Side-chain swaps in a minibinder for a bdelloid deoxynucleoside kinase

The covered surface of the target, a deoxynucleoside kinase domain-containing protein from Bdelloidea, consisted of strands flanked by helices and loops. The 63-residue binder paired two strands with the target's strands and laid a helix alongside. All structures and binding effects here were computed, not measured.

Target: MLYNDPHRWGFTFQANAQMSLAKLHQQPAKAPVKVMERSIYSARYCFVENLYKNKILQPVEYEILKDCFEVLVSNDSCHLDLIVYLRTSPETCLERIKTRNRPEEHSITLDYLYQLHECHEQWLSSETRTMKTPVLIIDADQTREHVYSETNTHLINLASC

Starting binder: MKKKKKKKKIVLELVSLDLDEDELIDFILFLARLLAKLLGIDGDDIEAEPDPDGNVIEVFFKD

Modelled complex:
Amino acid sequence: MLYNDPHRWGFTFQANAQMSLAKLHQQPAKAPVKVMERSIYSARYCFVENLYKNKILQPVEYEILKDCFEVLVSNDSCHLDLIVYLRTSPETCLERIKTRNRPEEHSITLDYLYQLHECHEQWLSSETRTMKTPVLIIDADQTREHVYSETNTHLINLASC
Amino acid sequence: MKKKKKKKKIVLELVSLDLDEDELIDFILFLARLLAKLLGIDGDDIEAEPDPDGNVIEVFFKD
């Protein structure tokens, strides 16, 4: 449905994503460490922003999603202690996507990857970013081995402070 | 990693644009295990429960 008519379904998809992610955040953690692949903040600052920038969301739909987000995250109910950002350039992303050659990914363009990258940079690396959650940025243009090694070193150093 | 509270729980988000599902799960398990060790939870009873469909992995300790 979203793929066939994004102007019709973009708002519905994002509203559902906010609710689903808020529920995942708000589930009581049963274990000492909980890792989320994406958060309600990703949805708000990257995906909603990208849909609005591409004029898929109407201005009123965008304002509703922003207002709903503020309610859903109120009272620290969707708390994050850390964001680990594996920063990969759009060119490297495209190369890796093409190498694994999955049919559902054949329509992904470099322009789209640049748009997503810009949203992530604004959210996670801009001096004007609105979240105070610490962000660990790892250069993921490197080999997987180097990414693991760099991440290990940074987390050990952070724990030592 | 506040020393005042026992059983501190860490919630983090992993952001990636290019990892496939298997790579993402592997990296999430790596992060969870490393953070658990840094929290002072060690021993052979570390257990991770991945939920790729739910986009959440929690690391459990048997004791």

Each mutant was compared with the reference, the best design so far. Swapped residues belong to the binder, and their contact partners to the target.

V11R changed a first-strand valine that touched target K34 and hydrogen-bonded to D81 through its backbone. The swap was predicted to be harmless. Arginine kept these contacts and reached H79, suggesting that the backbone mattered most here.

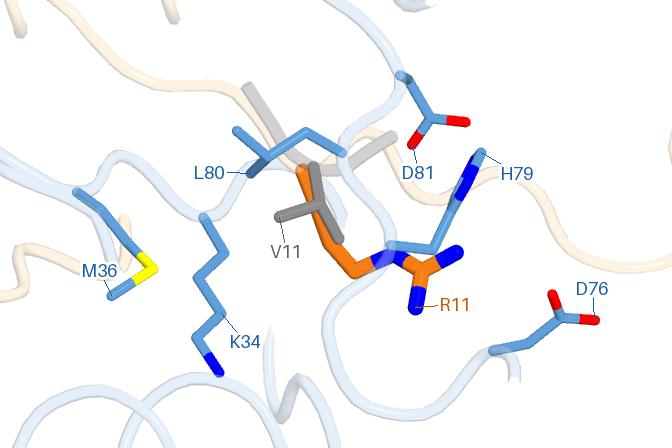
V11R near target K34, H79 and D81, with the old side chain gray, the new one orange and target residues blue. These views use one predicted model apiece and draw its polar contacts as dashes; only those that persist from model to model count as bonds in the text.

N55K and V56D came together. Loop residue N55 shared a backbone bond with target E37, and strand residue V56 touched L24, K34 and M36. The mutant ranked about level with the reference. K55 only grazed E37 and D56 retained just L24, so the lost contacts seemed dispensable or compensated.

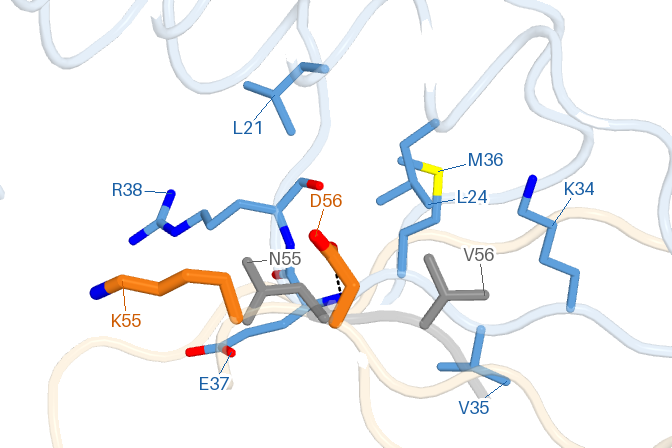
N55K and V56D near target L24, K34, M36 and E37.

I10F altered a strand residue backbone-bonded to target P32 and K34, while L17H altered a loop leucine against L116 and H120. The model found binding about equally likely. Both kept their partners; F10 added D81 and L82, and H17 hydrogen-bonded to H120, without evident benefit.

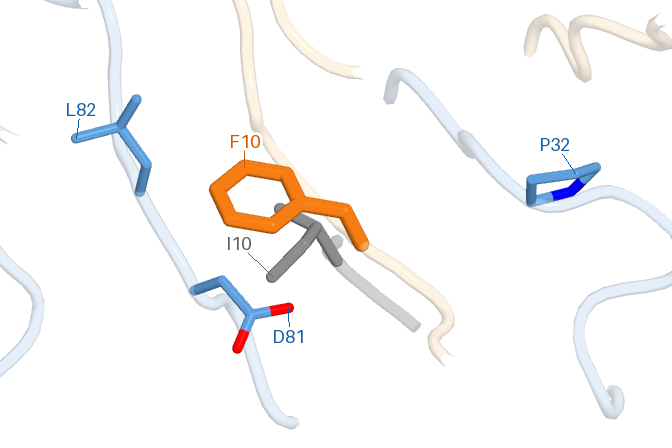
I10F beside target P32, D81 and L82.

F30W and L35W enlarged two helix residues, the first touching target Y148, T151 and N152, the second V33 and L155. The pair was predicted to be harmful. W30 kept its partners and W35 traded V33 for L82. Two tryptophans may have been too bulky between these surfaces.

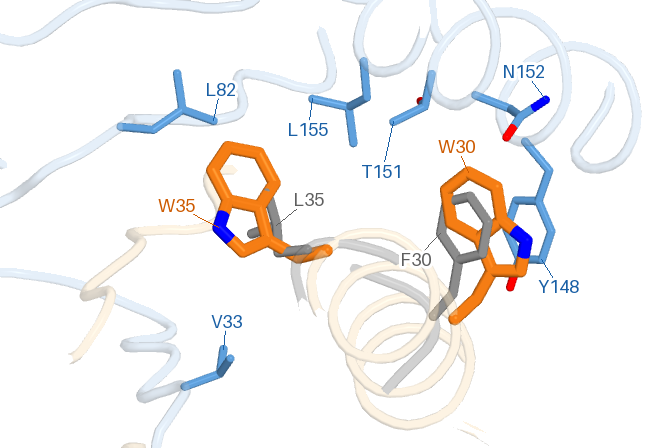
F30W and L35W among target V33, L82, Y148 and L155.

K9A shortened a loop lysine that touched target A29, A31 and P32 and hydrogen-bonded to the A29 backbone. Predicted binding was essentially unchanged. Alanine retained only P32, so the lysine's reach apparently contributed little.

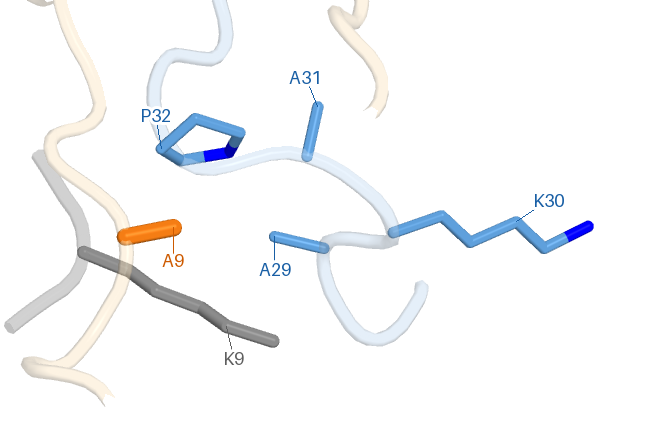
K9A beside target A29, A31 and P32.

V15I extended a strand valine that was backbone-bonded to target V84 and L86 and rested against Y85, W123 and L124. This mutant was predicted to bind more tightly and became the reference. Isoleucine kept the backbone bonds, Y85 and W123, and exchanged L124 for I83 and H120. Its extra carbon probably filled this largely hydrophobic pocket better while preserving the branching that suits strands.

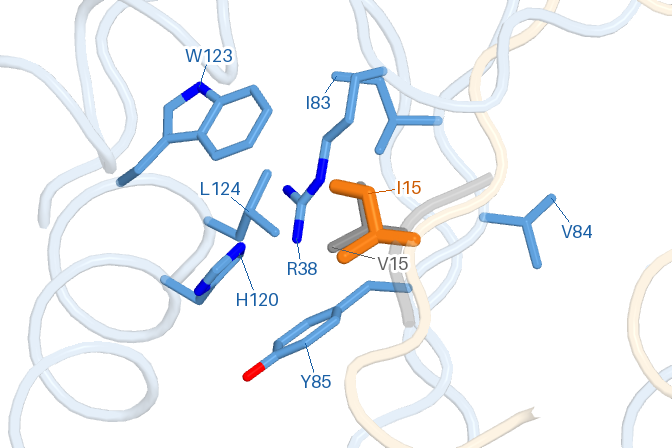
V15I among target I83, Y85, H120, W123 and L124.

L12K put a charge on a strand position that contacted target V35 and L82 and shared backbone bonds with K34 and M36. The mutant was far less likely to bind, by the model. No reliable bound arrangement emerged, plausibly because burying lysine among nonpolar side chains was too costly.

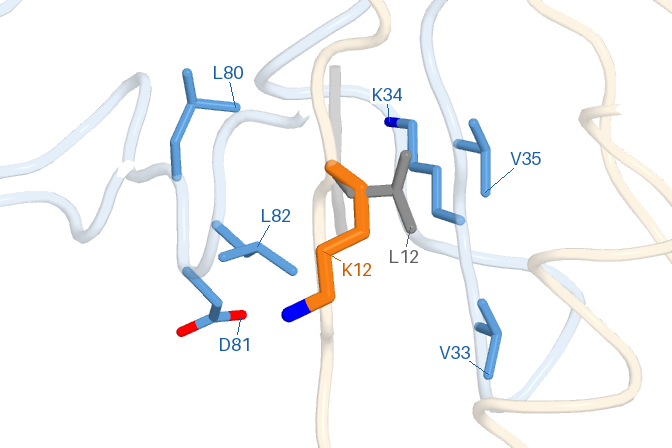
L12K near target K34, V35 and L82.

L24M replaced a helix leucine lying against target E37. The ranking hardly moved. Methionine only brushed E37, suggesting that this contact counted for little.

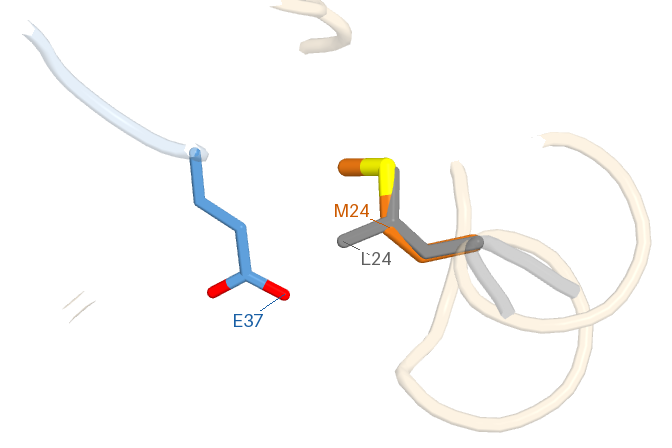
L24M beside target E37.

L19G removed a loop side chain that grazed target L86 and R100. It came with E58K, at a strand glutamate that touched A29, K30, A31 and K34 and hydrogen-bonded to the K30 and A31 backbone. The mutant ranked lower. G19 remained marginal, K58 only skimmed Q27, and binder D18 lost T88 and C93. Charge reversal near target lysines, a looser loop, or both could have been responsible.

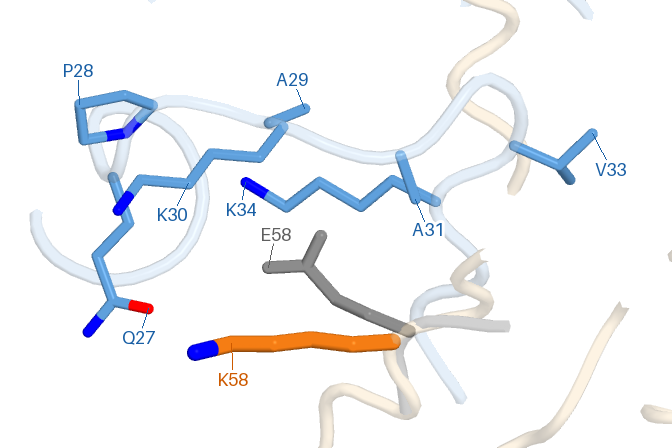
E58K near target Q27, K30, A31 and K34.

V11R returned, at the valine beside target K34 and D81, with L34I, at a helix leucine against N152 and L155. The combination was predicted to be helpful, and both swaps entered the reference. R11 kept its backbone bonds to D81 but left K34, while I34 kept both partners. V11R alone had been neutral in the starting design, hinting at L34I or the combination, though the contacts did not explain the gain.

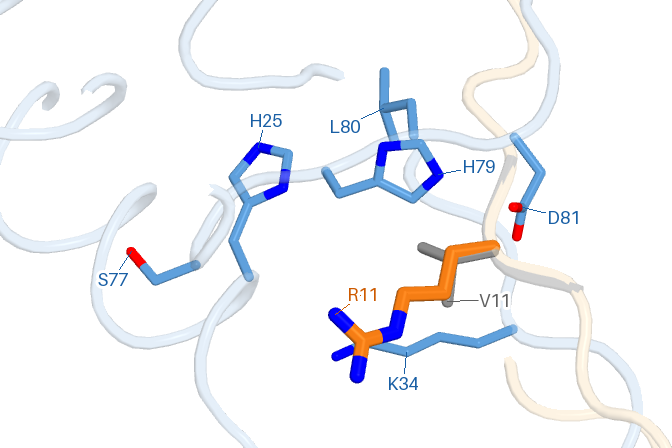
V11R near target K34, H79 and D81.

I10A trimmed the strand isoleucine, which now touched target V33 and D81, and F30H replaced the helix phenylalanine against Y148, T151 and N152. Together they ranked higher and were carried forward. A10 kept only its backbone bonds to P32 and K34. H30 touched Y148 and hydrogen-bonded to its backbone, and binder D26 gained a salt bridge to R144. A smaller, polar ring may have suited this partly polar patch, but neither swap was tested alone.

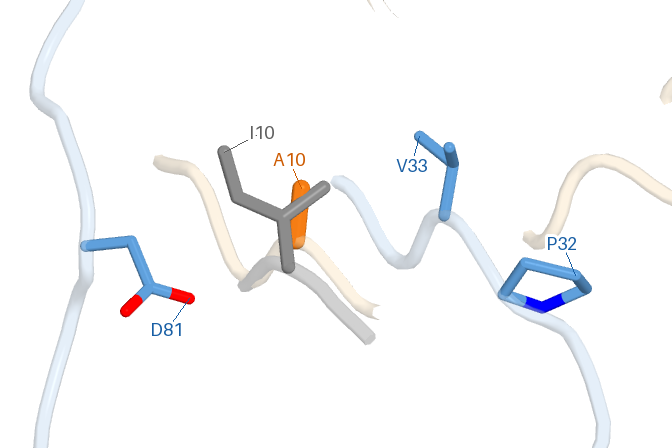
I10A beside target P32, V33 and D81.

I34V shortened the helix residue against target N152 and L155, and F61Y added a hydroxyl to a strand ring against P32 and V33. Weaker binding was predicted. Y61 kept both partners, but V34 lost N152 and the binder's D26 lost its bridge to R144. Valine may have been too short, although the hydroxyl could also have carried a cost.

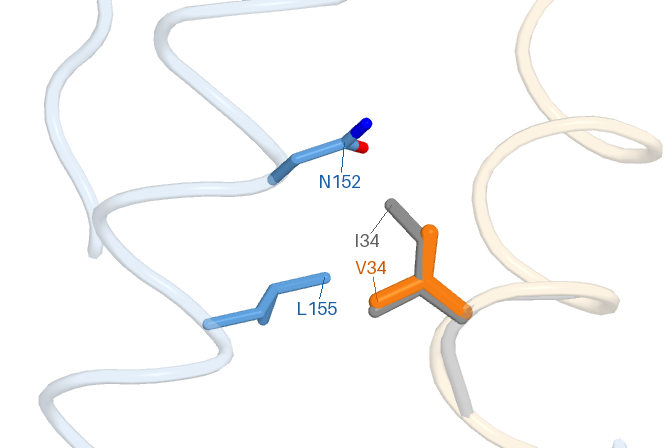
I34V beside target N152 and L155.

L17P changed the loop leucine against target L116 and H120, and F60R a strand phenylalanine against K30 and A31. By the model, binding became less likely. P17 touched C93 instead, R60 scarcely reached A31, and binder S16 lost L86. Proline may have distorted a loop that had accepted histidine, and arginine may have been unwelcome near K30.

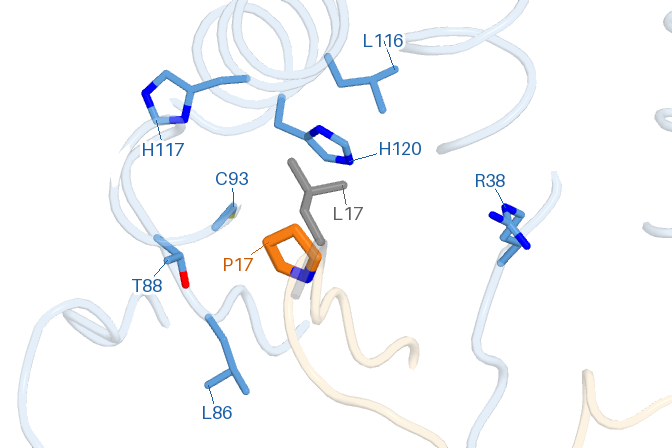
L17P near target C93, L116 and H120.

D18G removed a loop aspartate that hydrogen-bonded to target T88, touched C93 and formed a salt bridge with R96. F61M accompanied it, replacing the ring against P32 and V33. The mutant ranked far lower. G18 retained only a backbone bond to R100, and M61 made no lasting contact. Losing a polar anchor and a hydrophobic contact together probably explained the drop.

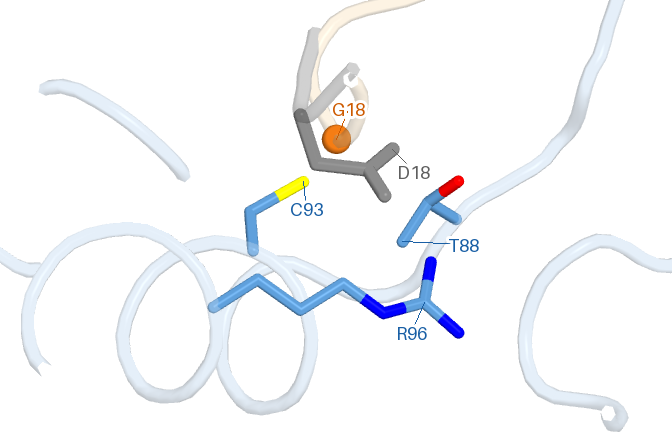
D18G beside target T88, C93 and R96.

D26E lengthened the helix aspartate bridged to target R144, and V56G stripped the strand side chain touching L24 and K34. The pair was predicted to be very harmful. E26 lost the bridge and merely grazed Y148, while G56 made only faint contacts. The bridge may have needed the shorter acid, and glycine may have loosened a strand that had tolerated aspartate.

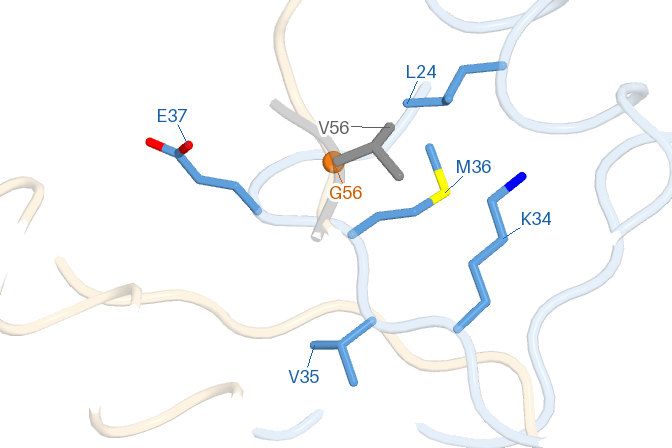
V56G near target L24, K34 and M36.

K9S and I41R changed two loop residues that both touched target P32. The mutant was predicted to bind more weakly. S9 kept P32 and hydrogen-bonded to the A31 backbone, whereas R41 found no stable partner and binder L38 lost L155. The earlier tolerance of K9A made I41R the likelier cause, though this remained an inference.

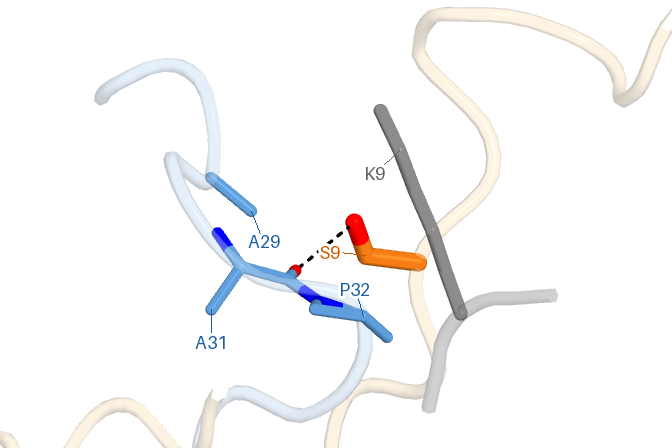
K9S beside target A29, A31 and P32.

The best design carried I10A, V11R, V15I, F30H and L34I. It ranked far higher than the start, with a confidently predicted interface.

Final binder: MKKKKKKKKARLELISLDLDEDELIDFILHLARILAKLLGIDGDDIEAEPDPDGNVIEVFFKD

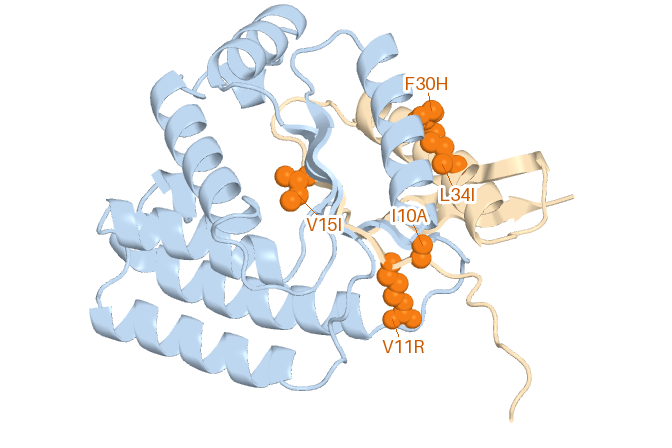
The final complex, with the target pale blue, the binder pale orange and side chains that differ from the start as orange spheres.

Overall, the predictions favored a binder strand at positions 10–15 paired with target P32–M36 and D81–L86, with E13 hydrogen-bonded to target S39 and S42. The clearest side-chain preferences were leucine over lysine at binder position 12 and isoleucine over valine at 15, against target Y85 and W123. Binder positions 9, 10, 11 and 24 were more permissive.

Evidence from paired swaps was less certain. It favored binder acids at 18, 26 and 58, near target R96, R144 and K30; histidine at 30 against Y148; isoleucine at 34 against L155; and hydrophobic residues at 41, 60 and 61 along K30–V33. The predictions argued against buried charge, paired tryptophans on the binder helix, proline at 17, and glycine at 18, 19 or 56.